Target, the bacterial tRNA threonylcarbamoyladenosine biosynthesis protein TsaE: MVPLPTRRATIRLARAVAAALRPGDLLILSGDLGAGKTFFTRALCRALGVPSAEPITSPTFTLVHEHAGSLPVAHADLYRIGDEEELVQLGLRDRRGEGAVLVVEWGAPYAAALGGDALLITFEVAADGARRARIEAEGGRAAALLAAALGGLGTSA

Starting design, a 91-residue minibinder: NEEIDELLEELEDIKEMAEYLFKAVQNSDDKEIISEALDWVEIVSEEVEDREEKLKEKEKNGEKFSEKEFEDFIEEVEEEAAEFLKEALNR

Co-folded model of the target and the binder:
Amino acid sequence: MVPLPTRRATIRLARAVAAALRPGDLLILSGDLGAGKTFFTRALCRALGVPSAEPITSPTFTLVHEHAGSLPVAHADLYRIGDEEELVQLGLRDRRGEGAVLVVEWGAPYAAALGGDALLITFEVAADGARRARIEAEGGRAAALLAAALGGLGTSA
Amino acid sequence: NEEIDELLEELEDIKEMAEYLFKAVQNSDDKEIISEALDWVEIVSEEVEDREEKLKEKEKNGEKFSEKEFEDFIEEVEEEAAEFLKEALNR
Repeated sequence: MVPLPTRRATIRLARAVAAALRPGDLLILSGDLGAGKTFFTRALCRALGVPSAEPITSPTFTLVHEHAGSLPVAHADLYRIGDEEELVQLGLRDRRGEGAVLVVEWGAPYAAALGGDALLITFEVAADGARRARIEAEGGRAAALLAAALGGLGTSA
Repeated sequence: NEEIDELLEELEDIKEMAEYLFKAVQNSDDKEIISEALDWVEIVSEEVEDREEKLKEKEKNGEKFSEKEFEDFIEEVEEEAAEFLKEALNR
């Protein structure tokens, strides 16, 4: 559980994760609307060198946005996906195999279909308004990514 | 609606404050804090715009809204901005 008392804390988390990313990593973002998923993704993309002039918004109708940084990023929002067949048509697993980092909002039901080994980040807003991120690793690479990201936050904290 | 108009004005003041914070910070020798401030301003500006749209839609539809929700957001951002500026000036 990582406390996110400020927007700067979310930015710092995104930077710590970005620094540890490798080609083909899978990030799955969960949390209520407005809990910080797209904010995290934007900060992550900026840390990877995506220019500030390039908008980073939730891909509501297009379902997938691609960004070119130091690593290619495929940003997806699967809220509107009805089943696994629709997921396959998006080609996310192929992009992952080609070295893209997948950042998938609402992707938890599809983690296995996306190739697994996911770092899961759940953004929470507590009843008292406190923001937190719960970070879980589902696989060996995801666990290494998590350990590296937490180490980077400890250095910055 | 007088309450909505006041909240809309306060939200615009928050956007202006965020821009002034970025201008103050960009004089820093610390390029990391300048980059962080840019990211912060981008987040705050989107949040303000979303809340402005929400308030305008509620006024148009005659819907109730939680004044506290907007006031809490404004206070939260003002506190973050004050801390951010204090840190930037101490470097």

The target site is largely helical and rich in arginine: R7, R8, R12, R15, R42 and R46, with R131 on a strand. Among these lie the nonpolar I11, F39 and A43. The binder faces the site with its second and third helices.

Each variant is made from the best design so far, called the parent, and every substitution is in the binder. All structures and outcomes come from computation, and none has been confirmed by experiment.

## Variant 1

L11M changes a helix 1 residue with no steady target contact. W40Y and I43L lie in helix 2, where both old residues pack against target R7, and I43 also meets target I11 and F39. Is this variant predicted to retain less affinity than the starting design?

Result: No, it is predicted to hold far more, and it becomes the parent. M11 stays clear of the target, Y40 keeps the R7 contact, and L43 lies against target I11, F39, R42 and A43. Binder E46 and D50 gain salt bridges to target R46 and R42 respectively, while binder E42 loses both arginines. Leucine may fit the nonpolar patch better, but no substitution can be credited individually.

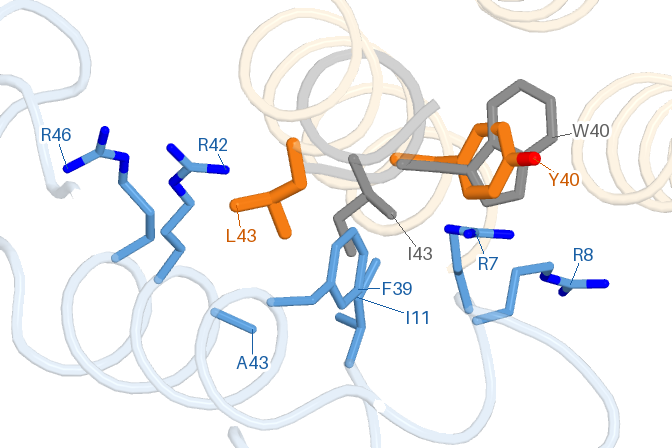
I43L and W40Y with target R7, I11, F39, R42 and A43, showing old side chains in gray, new ones in orange and target residues in blue. Each close-up shows one of several predicted models, with close polar atoms joined by dashes; the text counts only contacts that most of the models share.

## Variant 2

S35Q replaces a helix 2 serine hydrogen-bonded to target R15. In helix 3, E80D shortens a glutamate that packs on target T6 and R7 and binds R7 through both a salt bridge and a backbone hydrogen bond. F84L removes a ring resting on target R8. Do these changes weaken or strengthen predicted binding?

Result: They weaken it greatly, leaving no reliable bound structure. Aspartate may be too short to do the work of E80, though the other changes could also be responsible.

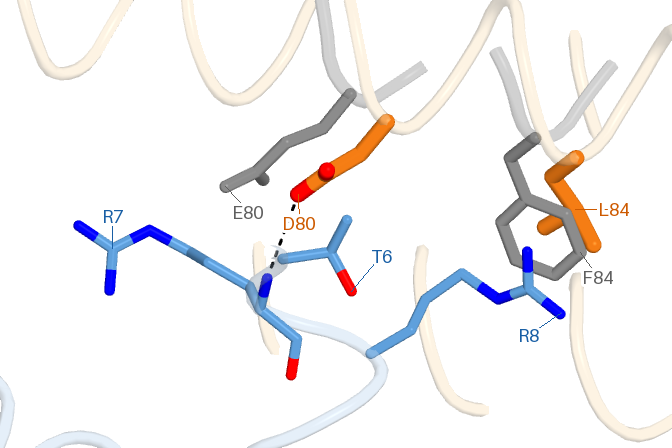
E80D and F84L with target T6, R7 and R8.

## Variant 3

F84D puts an acid in place of the helix 3 ring that packs against target R8. Would the modelled binder hold on more firmly?

Result: No, far less firmly, and its placement becomes uncertain. Although aspartate can pair with arginine, R8 probably needs a broad surface here to lie against.

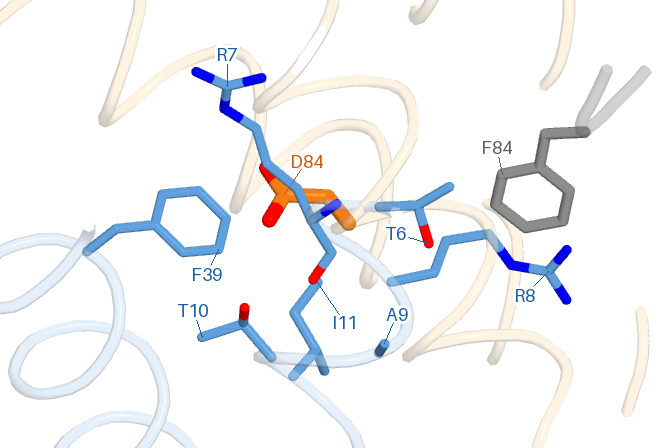
F84D laid onto the parent's pose, near target T6, R7 and R8.

## Variant 4

E36P and D39G alter helix 2, where E36 forms salt bridges with target R8 and R12, and D39 pairs with target R15 and touches target I11. E87R changes a helix 3 partner of R8. Is this variant a stronger predicted binder than the parent?

Result: No, it is much weaker, with no convincing pose. Three acids disappear and a positive charge faces an arginine. Proline and glycine may also unsettle the helix.

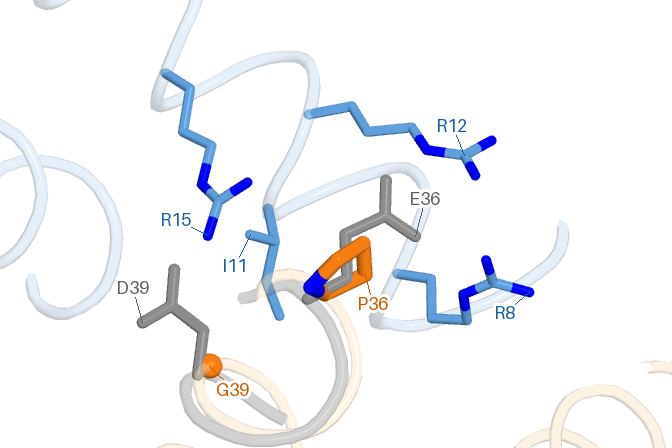
E36P and D39G laid onto the parent's pose, with target R8, I11, R12 and R15.

## Variant 5

E32L changes a helix 2 residue without a steady contact. L43F enlarges the side chain on the target's nonpolar patch, and E87L replaces an acid paired with target R8. Would this variant be expected to outcompete the parent?

Result: No, it would plausibly lose by a wide margin, and no dependable complex emerges. Crowding at position 43 and the missing salt bridge are both possible causes.

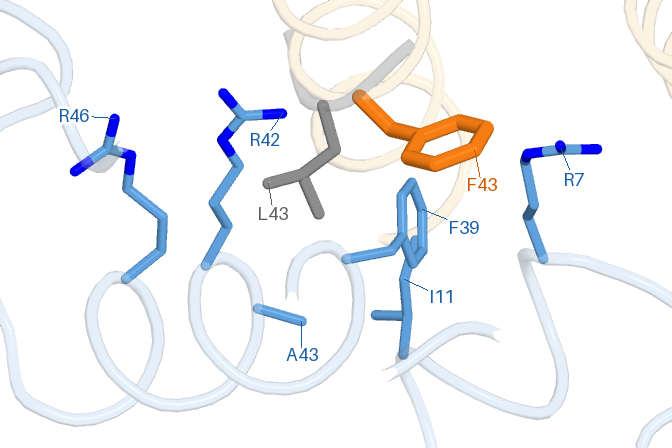
L43F laid onto the parent's pose, among target I11, F39, R42 and A43.

## Variant 6

Helix 3's E76 forms salt bridges with target R7 and R131. If we swap in E76M, does the predicted hold change?

Result: Yes, it loosens sharply, and the binder cannot be placed with confidence. Methionine offers similar length without charge, suggesting that the carboxylate is what matters.

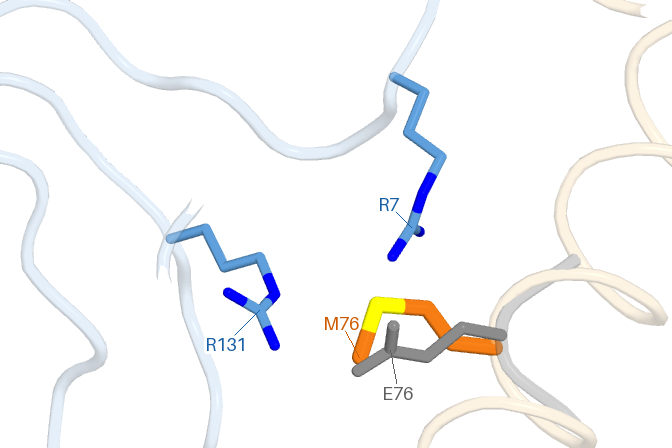
E76M with target R7 and R131.

## Variant 7

F70Y in helix 3 and R91Q at the binder's end change residues with no steady contacts. F84I replaces the ring on target R8. Does the variant retain less predicted affinity than the parent?

Result: Yes, far less. I84 still packs on R8, and Y70 and Q91 stay unengaged. Binder E42 gains contacts with target R46 and S52, but binder E76 loses target R131. That loss or the smaller surface at position 84 may contribute.

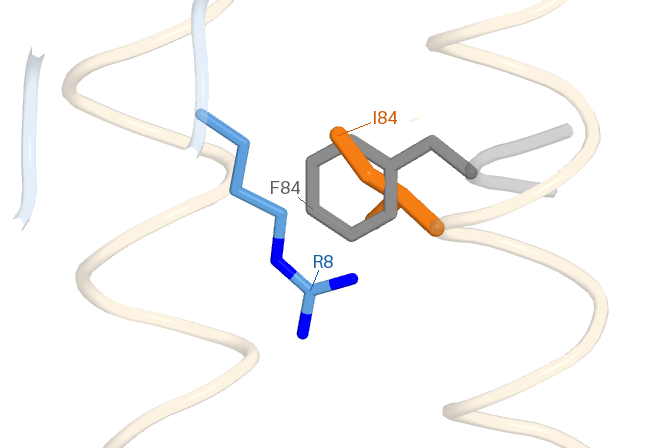
F84I with target R8.

## Variant 8

E42Y replaces a helix 2 residue that only grazes target S52. L43E changes the leucine on the nonpolar patch, and E80Y the acid gripping target T6 and R7. Is binding predicted to weaken or strengthen?

Result: It weakens greatly, without a trustworthy pose. Burying a charge against target I11 and F39 is probably costly, and tyrosine cannot replace E80's salt bridge.

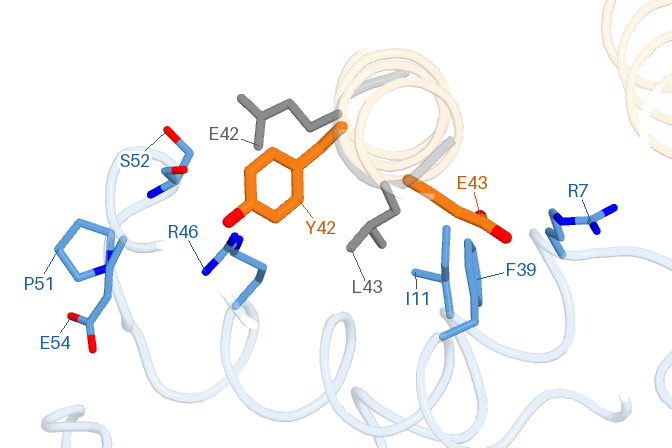
L43E and E42Y laid onto the parent's pose, with target I11, F39, R46 and S52.

## Variant 9

L43I restores the original residue on the nonpolar patch. E47R reverses a helix 2 charge paired with target R7, and E80D shortens another partner of R7. With these choices, would the binder be expected to grip more firmly?

Result: No, much less firmly, and no reliable pose is found. Repulsion between binder R47 and target R7 is a plausible cause, but the three effects cannot be separated.

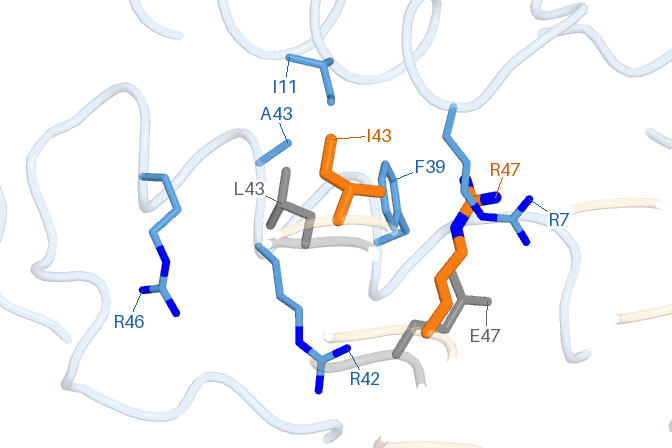
L43I and E47R laid onto the parent's pose, with target R7, I11, F39 and R42.

## Variant 10

E46M replaces a helix 2 glutamate that packs on target R42 and forms a salt bridge with target R46. Is the variant predicted to be a stronger binder?

Result: No, it is about equivalent, and the parent stays. M46 preserves the packing on R42, while binder E42 takes over the bridge to R46. A neighbouring acid apparently covers for the lost charge.

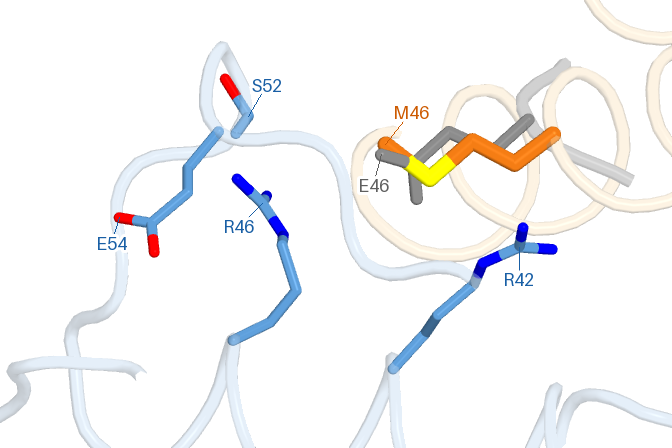
E46M with target R42, R46 and S52.

## Variant 11

V77L enlarges a helix 3 residue that just brushes target R7. Would the variant outcompete the parent in the prediction?

Result: No, it would plausibly lose. L77 packs on R7, but binder Y40 and F73 cease to do so. New contacts from binder E42 to target R46 and S52, and from binder E47 to target F39, do not rescue it. The larger side chain may displace better packing around R7.

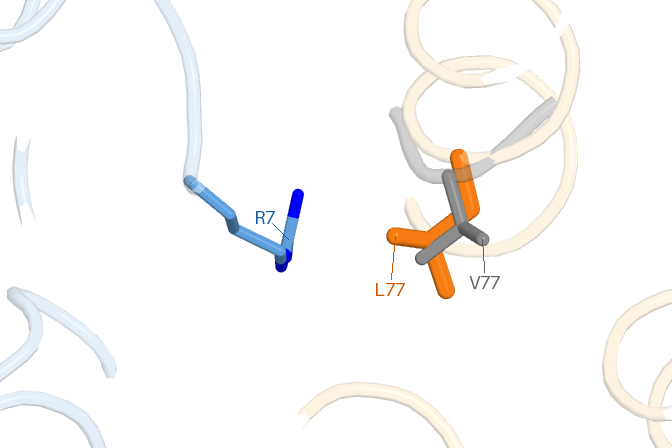
V77L with target R7.

## Variant 12

E42D shortens the acid skimming target S52, D50P replaces a helix 2 acid paired with target R42, and F84I replaces the ring on target R8. If we swap these in, does the modelled binder hold on differently?

Result: Yes, it loses much of its hold and has no well-defined pose. Proline removes a salt bridge and may distort the helix, although F84I also appeared in the much weaker variant 7.

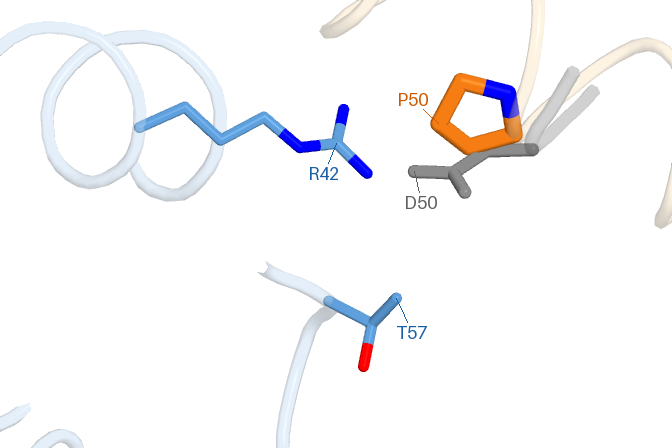
D50P laid onto the parent's pose, with target R42 and T57.

## Variant 13

E32A trims a helix 2 residue with no steady target contact. Is the variant expected to retain less affinity?

Result: Yes, it retains less. A32 makes no steady contact either, so the contacts do not explain the decline. Losing negative charge near a positive surface is one possibility.

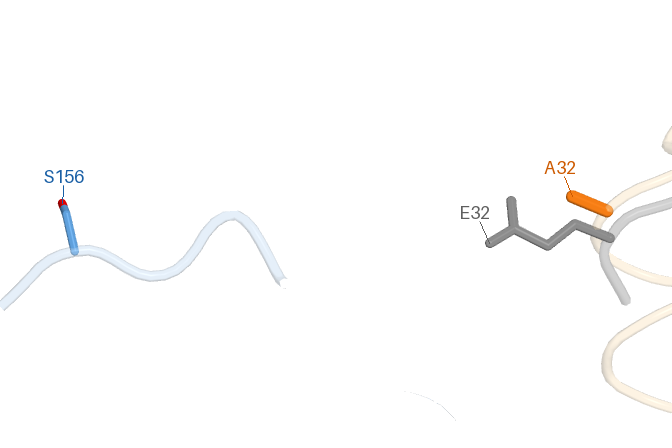
E32A with target S156.

## Variant 14

E80L alone replaces the helix 3 glutamate that packs on target T6 and R7 and binds both the side chain and backbone of R7. Does it weaken or strengthen computed binding?

Result: It weakens it greatly, and the pose is no longer credible. Leucine can pack but can form neither polar bond, which suggests that those bonds anchor the binder.

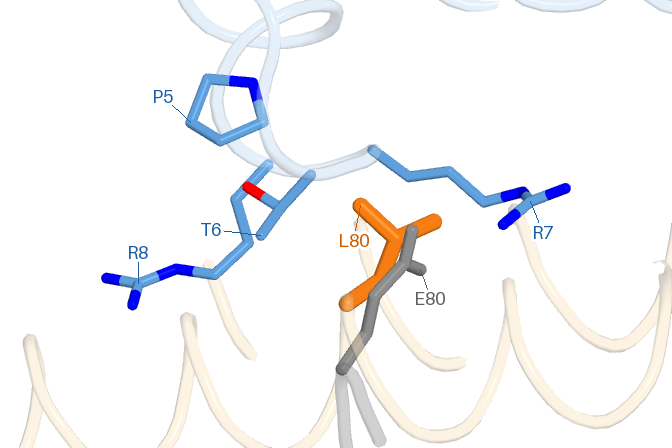
E80L laid onto the parent's pose, with target P5, T6, R7 and R8.

## Variant 15

L43F changes the leucine on the nonpolar patch, E76A the acid bridging target R7 and R131, and F84I the ring on target R8. Would this combination give a firmer predicted grip?

Result: No, a far looser one, with no secure placement. Given variant 6, losing the charge at position 76 could be enough, so this says little about the other substitutions.

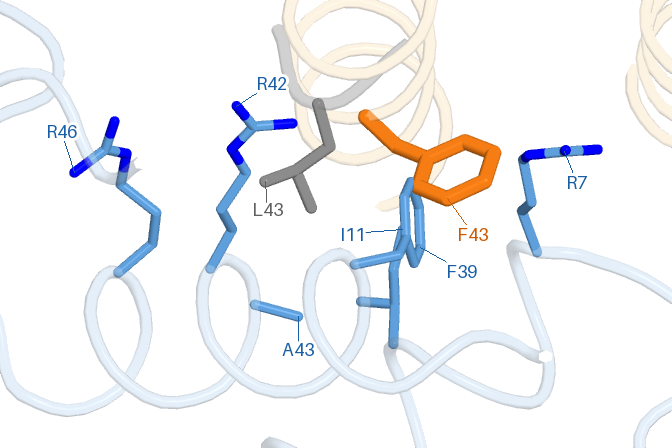
L43F laid onto the parent's pose, with target R7, I11, F39 and A43.

## Variant 16

V77K puts lysine where helix 3's valine lightly touches target R7. Is this a stronger predicted binder than the parent?

Result: No, it is far weaker and lacks a reliable pose. Lysine adds both length and positive charge beside R7. Together with V77L, this suggests that there is little room here.

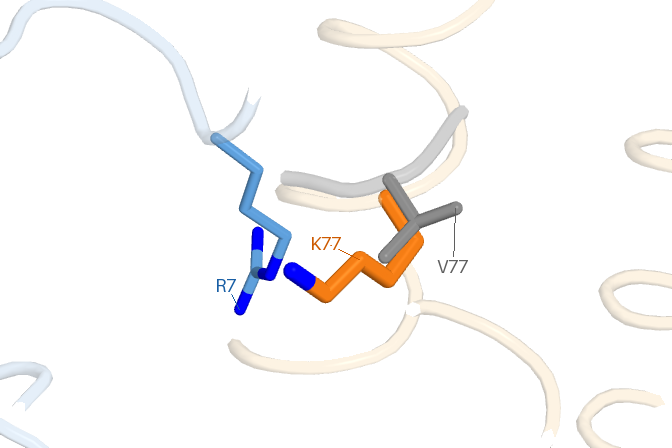
V77K laid onto the parent's pose, with target R7.

## Variant 17

E47Y, F73V and E80S all alter partners of target R7: E47 and E80 form salt bridges with it, and helix 3's F73 packs against it. Would the variant be expected to outcompete the parent?

Result: No, it would plausibly lose heavily, and no convincing complex is predicted. Removing two acids and a ring probably dismantles the pocket that holds R7.

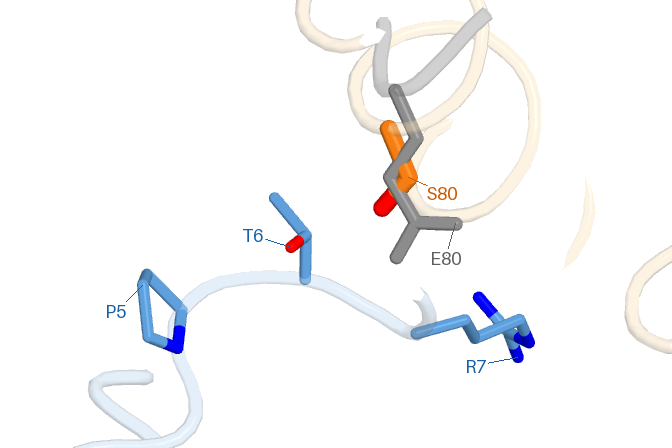
E80S laid onto the parent's pose, with target P5, T6 and R7.

## Variant 18

I33F places a ring at a helix 2 position with no steady target contact. If we swap it in, is the predicted hold any different?

Result: Yes, it holds on better and becomes the new parent. F33 only grazes target R8. Binder E42 gains target R46 and S52, and binder E47 packs on target F39. Binder F73 leaves target R7, as does the similarly charged binder R51. These shifts also occurred in the weaker V77L variant, so they do not explain the gain on their own. The ring may help subtly near R8.

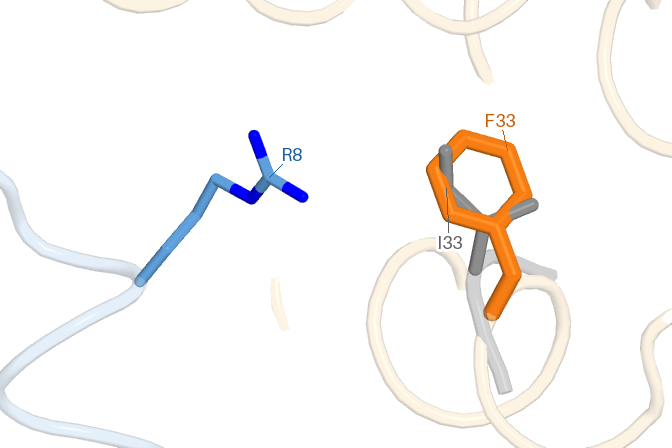
I33F with target R8.

## What the target wants

The best design carries L11M, I33F, W40Y and I43L. It has a confidently modelled interface and is predicted to bind far better than the starting design.

Final sequence: NEEIDELLEEMEDIKEMAEYLFKAVQNSDDKEFISEALDYVELVSEEVEDREEKLKEKEKNGEKFSEKEFEDFIEEVEEEAAEFLKEALNR

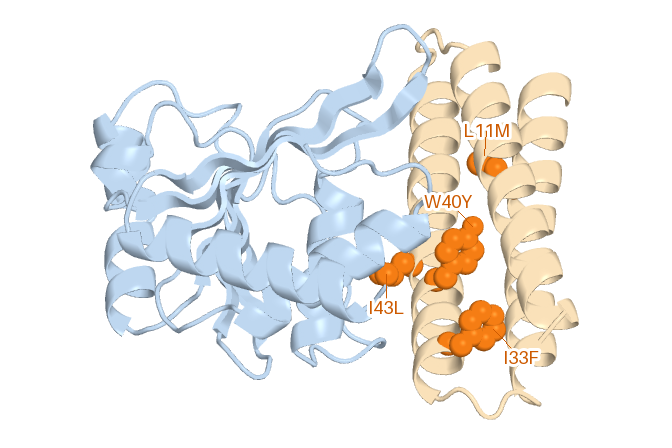
The final complex, with the target in pale blue, the binder in pale orange and side chains that differ from the start as orange spheres.

The predictions favor a small nonpolar centre surrounded by acids that meet the target's arginines. Binder E47, E76 and E80 converge on target R7, and single substitutions support keeping glutamate at 76 and 80. Binder E36 and E87 pair with target R8, S35 and D39 with target R15, and D50 with target R42, though these were changed only in combinations. Binder position 46 tolerates methionine, apparently because binder E42 can pair with target R46 instead.

For packing, the predictions favor binder L43 against target I11, F39, R42 and A43, binder Y40 against target R7, R8 and I11, and phenylalanines at 33 and 84 beside R8. The evidence for L43 and Y40 comes from a combined change. Position 77 does best as a compact valine, and E32 is worth keeping despite its lack of steady contacts.

The predictions argue against neutralizing E76 or E80, replacing F84 with an acid, and adding bulk or positive charge at position 77. Less directly, they discourage charge or a large ring at binder position 43, positive residues facing the arginines, and proline or glycine in helix 2.